Nanobody substitutions against an NTF2-like protein from Aureobasidium

Target sequence: MTTSPSTHSFQDDQDFRRISWSWAKAYDTKDWALLRSICAPTVQWLYNSLNAQFVDKQMTIDEYVEEMSAMTGLGDPRLSTQHLLGAVVFEEVVFNGQCYIVGDWQAQASHRRILANGEVRVWDGFSYVRHYYARDVNHKWQLAGVQPHTVLISDGHPGLVLGKFD

Starting nanobody (VHH): EVQLQASGGGLVQPGGSLRLSCAASGIISDFNFMSWYRQAPGKQREVVATIYRDGLTLYQDSVEGRFTISRDMAKNTVYLQMNSLKPEDTAVYFCNAAEGVFGTKNYWGQGTQVTVSS

Predicted structure:
Amino acid sequence: MTTSPSTHSFQDDQDFRRISWSWAKAYDTKDWALLRSICAPTVQWLYNSLNAQFVDKQMTIDEYVEEMSAMTGLGDPRLSTQHLLGAVVFEEVVFNGQCYIVGDWQAQASHRRILANGEVRVWDGFSYVRHYYARDVNHKWQLAGVQPHTVLISDGHPGLVLGKFD
Amino acid sequence: EVQLQASGGGLVQPGGSLRLSCAASGIISDFNFMSWYRQAPGKQREVVATIYRDGLTLYQDSVEGRFTISRDMAKNTVYLQMNSLKPEDTAVYFCNAAEGVFGTKNYWGQGTQVTVSS
């Protein structure tokens, strides 16, 4: 589905870009207050298409922040990441009977974990990622879902960089 | 509530083998990963082997090539096959299961003693 005639404005596109930039910044700088500030009350976390290790899940914002910030997740300071977002197309979609605006971003996620013995473990993925945007009751746009898809290149495995290493 | 029961420990001579079992009350494929840990007297508990939902296995360097983690989905059981055992493998071994998107909620079994001595 295209956005022409658009159901979202030029200003809405700016909001989407700010939200998705904030998502990547929050992940990479481990700024969980920033992550919470941009999210809807529930977030669709749809990562099974990225790697079969993950299961798609609807989370409350509290659950989402708790999982991402955990030492077994992105919260470990010995794990360094960059979630690089590239070009994007915005479109309307229906998911589970709900209408969203979706930004379909080019994406590269790089992960490096330094183990106690100095070994560096890697997990990199080159893909596209859909960011789902929804309005709140005050008509403010919020991140409501994250769905990597169309994996082009994958190096390593999430278990090499995520989980418990002590 | 998930319950884990570890068994199979014992006394064995250097170079010997043991197989540990960890039976789970829940469906083991629902966990993000399951691990074996060990704790020697006076030392910190350390991860020995992990099996992930998609089947990836990772090992501590000191046991790689000697230990094998595996699972039987039909029996809801995770195993640790320990071969070429050494005195330094002497420890209490614990089974762990991790729940959540990134394994944030953990369940622990009772320990089973493994003693390697002549």

Residues are numbered sequentially along each chain, not by an antibody scheme. Nothing was measured at the bench: every structure and outcome here is a computed prediction.

The site on the target had two main parts. One was a largely hydrophobic patch formed by W45, F54, M59, M68, G73 and L162, with E67 and T72 offering hydrogen bonds. The nanobody's CDR3 sat there through V101, F102 and T104. The other comprised the loop around target Q53 and the stretch from H157 to G163, which met N32 and F33 of CDR1 and Y52, R53, D54, L56 and L58 of CDR2.

Each variant was compared with the template, meaning the best design up to that point, beginning with the starting nanobody. Substitutions always refer to the nanobody.

1. With R53D, the modelled interface deteriorated sharply. This CDR2 arginine had lain against target Q53 and V55 and hydrogen-bonded to Q53. The variant could not be placed reliably on the target, so its contacts are unknown. Aspartate reverses the charge and is much shorter, and either difference could have mattered.

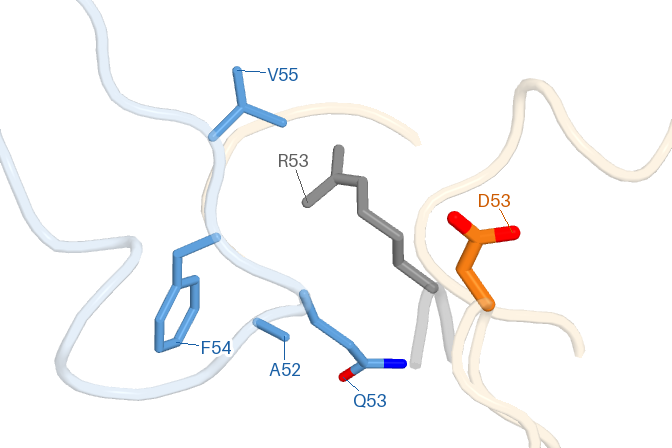
R53D beside target A52, Q53, F54 and V55, with the old side chain in gray, the new one in orange and the target's residues in blue. These views use one predicted model apiece and draw its polar contacts as dashes; a bond that most other predictions lack is treated as absent in the text.

2. F102Y caused a large deterioration, leaving no dependable binding mode. In CDR3, F102 had nestled among target W45, F54, E67, M68, G73 and L162 while its backbone bonded to E67 and T72. Tyrosine adds only a hydroxyl, but a snug, mostly nonpolar pocket may offer that group neither room nor a partner.

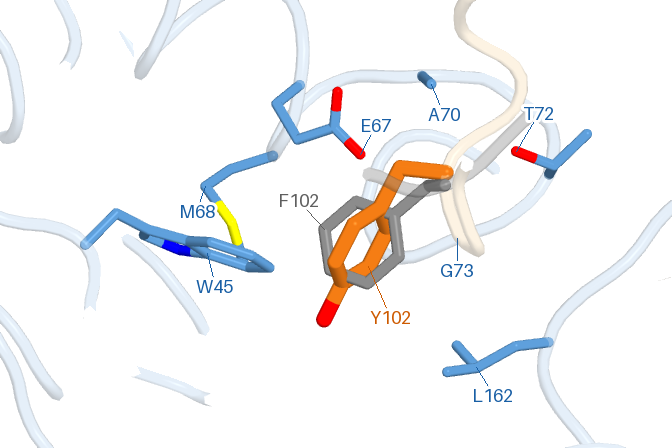
F102Y with target W45, E67, M68, A70, T72, G73 and L162.

3. R53Y also made the modelled interface deteriorate badly, and the nanobody's position became uncertain. Tyrosine has more reach than aspartate, yet a rigid, neutral ring apparently could not replace the flexible arginine along target Q53 and V55.

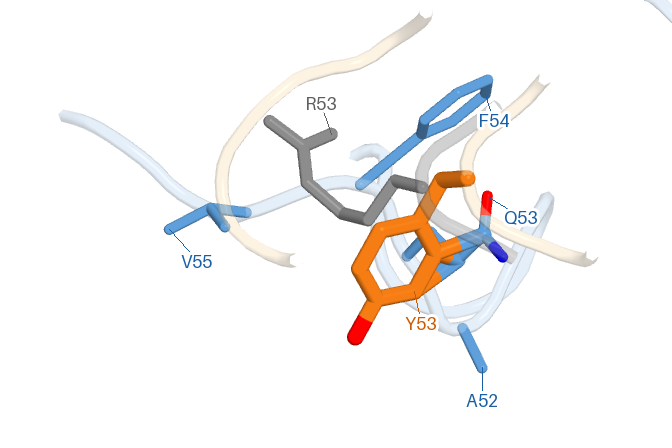
R53Y with target A52, Q53, F54 and V55.

4. A steep deterioration followed D54F. This CDR2 aspartate had touched target A52, Q53 and H157, hydrogen-bonding to H157 and, through its backbone, to Q53. No trustworthy complex emerged with phenylalanine, which cannot hydrogen-bond with its side chain and was possibly too bulky as well.

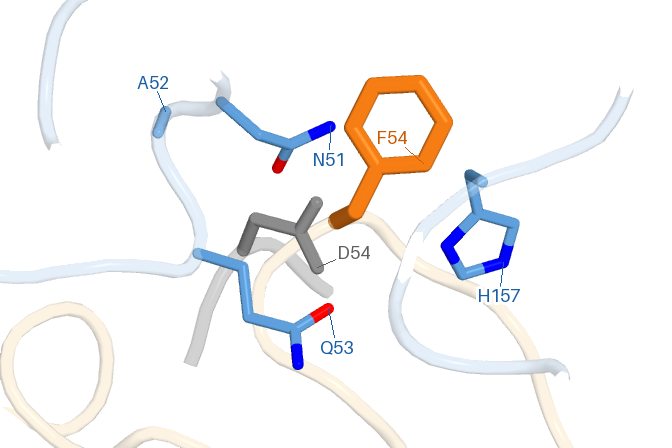
D54F with target N51, A52, Q53 and H157.

5. The modelled interface deteriorated with L56S. Leucine in CDR2 had rested on target H157, and serine exchanged that packing for a hydrogen bond to the same residue. Farther away, the backbone bond from nanobody F102 to target E67 disappeared. Covering the histidine with nonpolar surface seems to have been worth more than bonding to it.

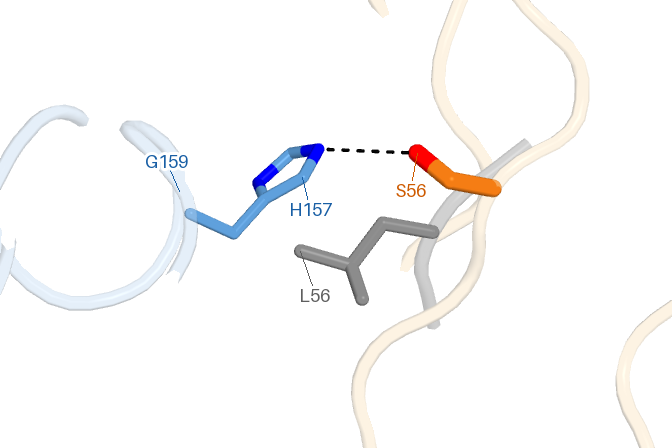
L56S with target H157 and G159.

6. D54Q brought a severe deterioration and no credible placement of the nanobody. Glutamine can still hydrogen-bond, but it is longer and uncharged. Taken with D54F, this suggests that the spot between target A52, Q53 and H157 called for aspartate's short reach, its charge or both.

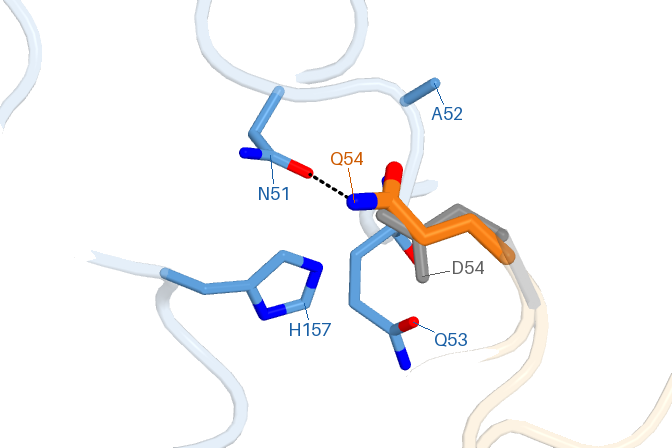
D54Q with target N51, A52, Q53 and H157.

7. With R53W the modelled interface deteriorated, though less than with aspartate or tyrosine. Arginine's contacts with target Q53 and V55 again gave way to an uncertain complex, so the structure cannot explain the milder loss. None of these replacements was both flexible and positively charged.

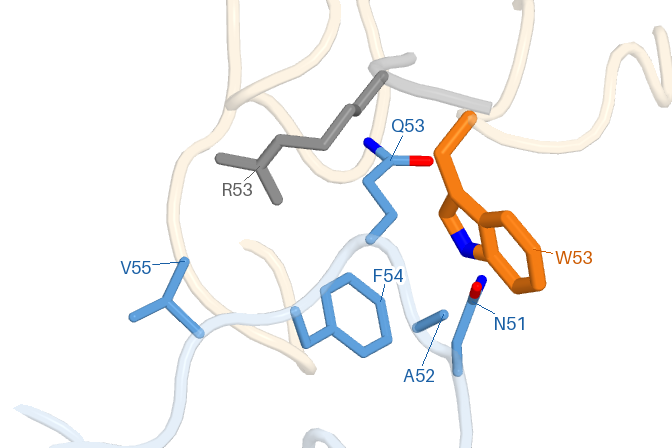
R53W with target N51, A52, Q53, F54 and V55.

8. L56F improved the modelled interface and became the template. Phenylalanine kept leucine's contact with target H157 and also reached L160, although nanobody D54 lost its backbone bond to target Q53. A broader nonpolar face probably covered this surface better, which agrees with the loss seen for serine.

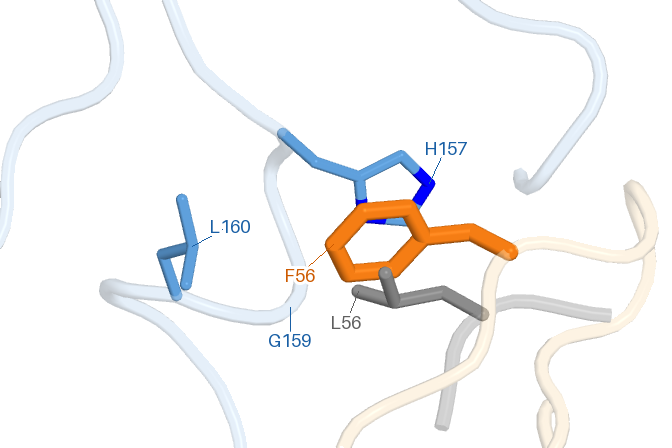
L56F with target H157, G159 and L160.

9. G100V made the modelled interface deteriorate greatly. This CDR3 glycine had only grazed target E67, yet with valine the nanobody had no well-defined position. So slight a contact does not explain the result. Glycine may have allowed a loop shape that a branched side chain could not.

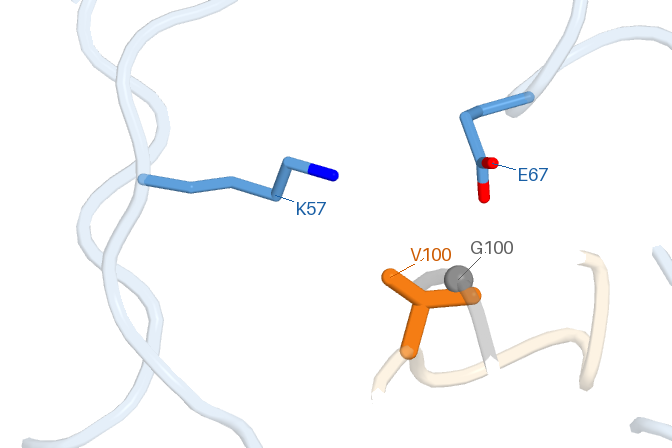
G100V with target K57 and E67.

10. R53D, now on the L56F template, again produced a large deterioration. Arginine had lain along target Q53 and V55, with hydrogen bonds to Q53 and the A52 backbone, whereas aspartate merely touched Q53. The nanobody shifted: its N32 and V101 met target F54, and V101 also met target Y47, but the N32 backbone bond to Q53 was lost, as was the hold of nanobody Y52 on target Q53 and G159. Arginine thus appeared to help keep its neighbours in register.

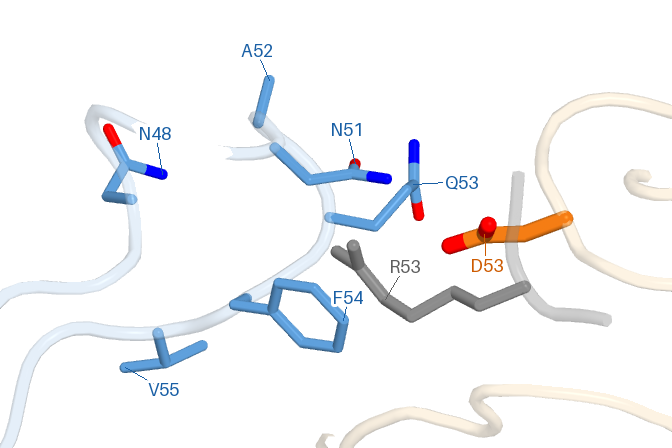
R53D with target N48, N51, A52, Q53, F54 and V55.

11. Y52F left the modelled interface essentially unchanged, and the template kept its tyrosine. The CDR2 ring still lay against target Q53, H157 and G159, but the hydrogen bond to the G159 backbone went with the hydroxyl. Meanwhile nanobody F33 touched target G163, and D54 recovered its backbone bond to target Q53. Either the hydroxyl contributed little or these gains offset it.

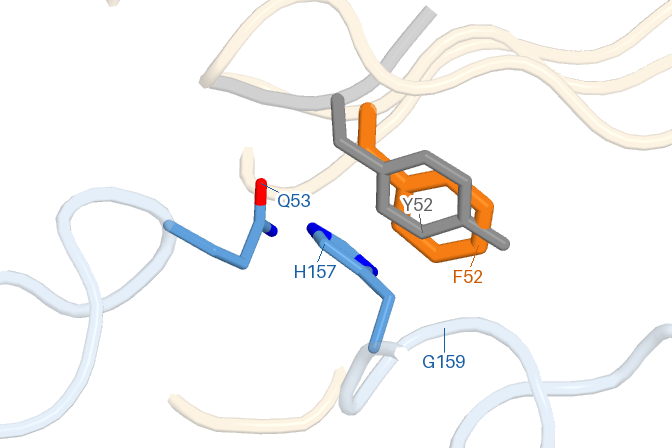
Y52F with target Q53, H157 and G159.

12. The modelled interface improved with T104S, which joined L56F in the template. Serine in CDR3 kept threonine's hydrogen bond to target E67 while giving up the packing against it. Elsewhere, nanobody F33 gained contact with target G163, D54 regained its backbone bond to target Q53, and R53 moved a hydrogen bond from the target's A52 backbone to that of Q53. Removing the methyl may have let the whole nanobody settle more comfortably.

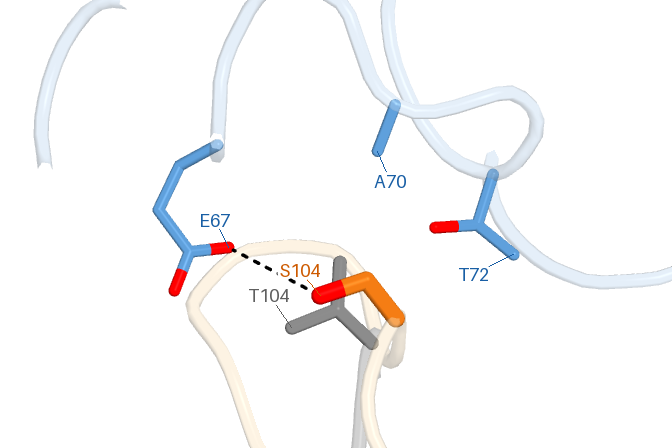
T104S with target E67, A70 and T72.

13. Y52L led to a major deterioration, with no reliable arrangement of the two proteins. Tyrosine had spanned target Q53, H157 and G159 and bonded to the G159 backbone. Since phenylalanine had been tolerated without that bond, the likelier problem was the loss of the flat ring.

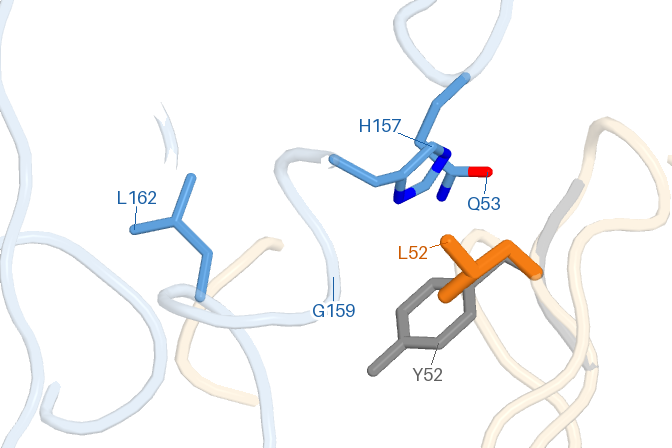
Y52L, laid onto the earlier design's pose, with target Q53, H157, G159 and L162.

14. F102L improved the modelled interface and was added to the template. Leucine retained the contacts with target W45, F54, E67, M68 and G73, stopped packing against T72 and L162, and added a backbone bond to E67 alongside the one to T72. Nanobody F33 now reached target T72 and F56 reached G159, while Y52 left target H157 and bonded to the L162 backbone. Together with F102Y, this points to a tight pocket that suited a smaller hydrophobic side chain.

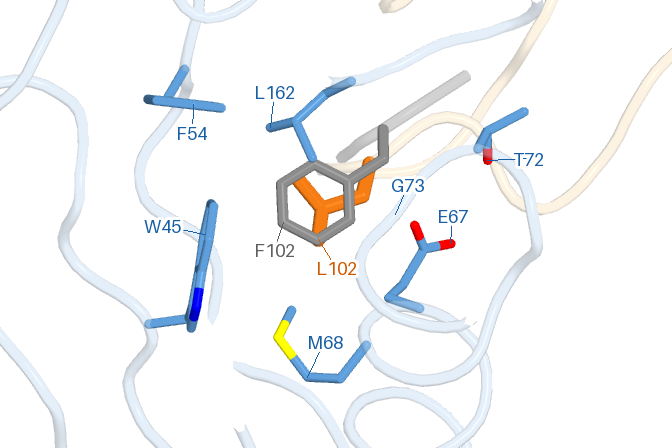
F102L with target W45, F54, E67, M68, T72, G73 and L162.

15. Under F56P, the modelled interface deteriorated heavily and the docking became uncertain. Phenylalanine had covered target H157, G159 and L160. Proline offers much less surface and restricts the backbone, so it may have both uncovered that patch and distorted CDR2.

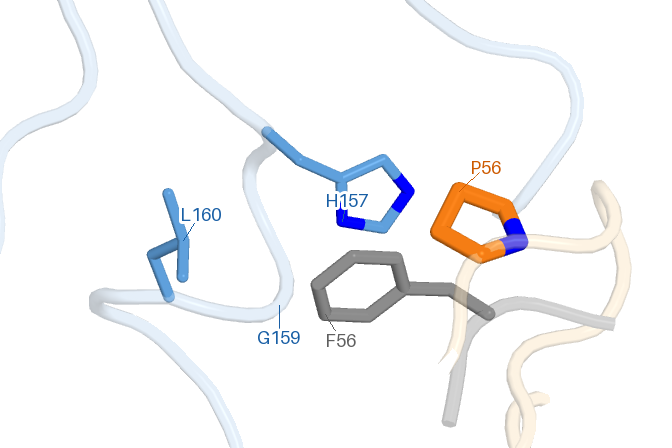
F56P with target H157, G159 and L160.

16. G103V resulted in a large deterioration. The backbone of this CDR3 glycine had bonded to target E67 and T72, and valine kept only the bond to T72. Nanobody Y52 regained contact with target H157 but lost its bond to L162, and F33 came away from target T72 and G163. A side chain here probably disturbed the close approach of the loop.

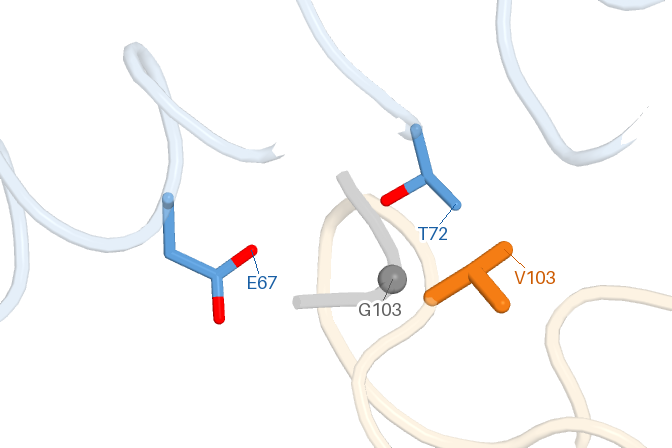
G103V with target E67 and T72.

17. With Y52D, the modelled interface deteriorated drastically. Tyrosine had packed against target Q53 and G159 and bonded to the backbones of G159 and L162, while aspartate only touched Q53. Nanobody N32, R53 and D54 all lost their backbone bonds to target Q53. As with leucine, the missing ring seems central, perhaps because it braced the surrounding contacts.

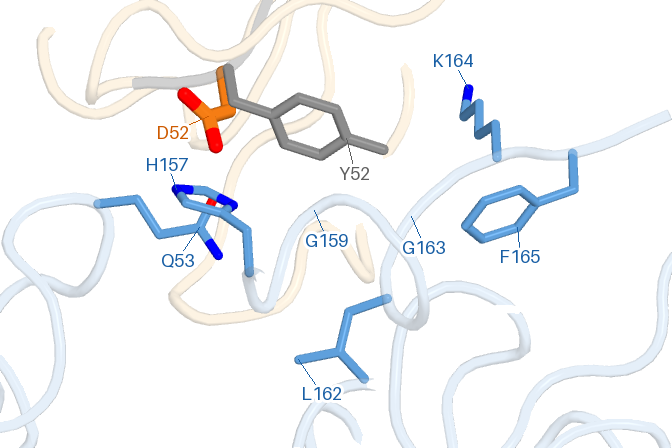
Y52D with target Q53, H157, G159, L162, G163, K164 and F165.

The best design overall was L56F/F102L/T104S. Its modelled interface was greatly improved over the start and was predicted with confidence.

Final nanobody: EVQLQASGGGLVQPGGSLRLSCAASGIISDFNFMSWYRQAPGKQREVVATIYRDGFTLYQDSVEGRFTISRDMAKNTVYLQMNSLKPEDTAVYFCNAAEGVLGSKNYWGQGTQVTVSS

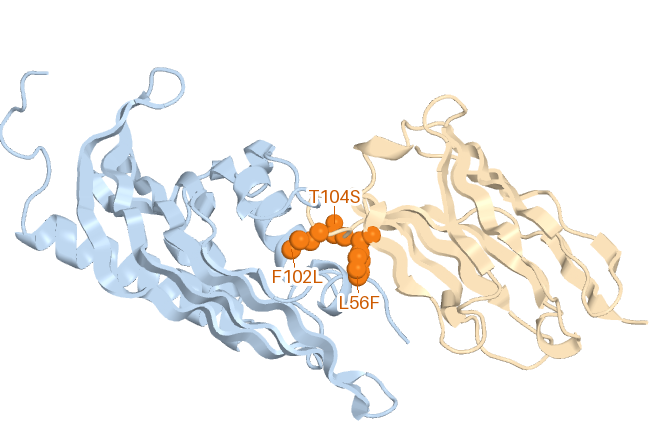
The whole final complex, with the target in pale blue, the nanobody in pale orange and the side chains that differ from the start as orange spheres.

For this target, the predictions favored a compact hydrophobic residue at nanobody position 102, in the pocket lined by target W45, F54 and M68, with leucine ahead of phenylalanine and tyrosine far behind. Around it they favored glycine at 100 and 103 and serine at 104, in a loop that hydrogen-bonded to target E67 and T72. Nanobody V101, N32, F33 and L58 also carried contacts but were never varied.

In CDR2, the predictions favored an aromatic ring at 52 against target Q53 and G159, arginine at 53 along target Q53 and V55, aspartate at 54 bonding to target H157, and phenylalanine at 56 across target H157, G159 and L160. They argued against leucine or aspartate at 52, acidic or aromatic residues at 53, larger neutral residues at 54, serine or proline at 56, and valine in place of either CDR3 glycine tested.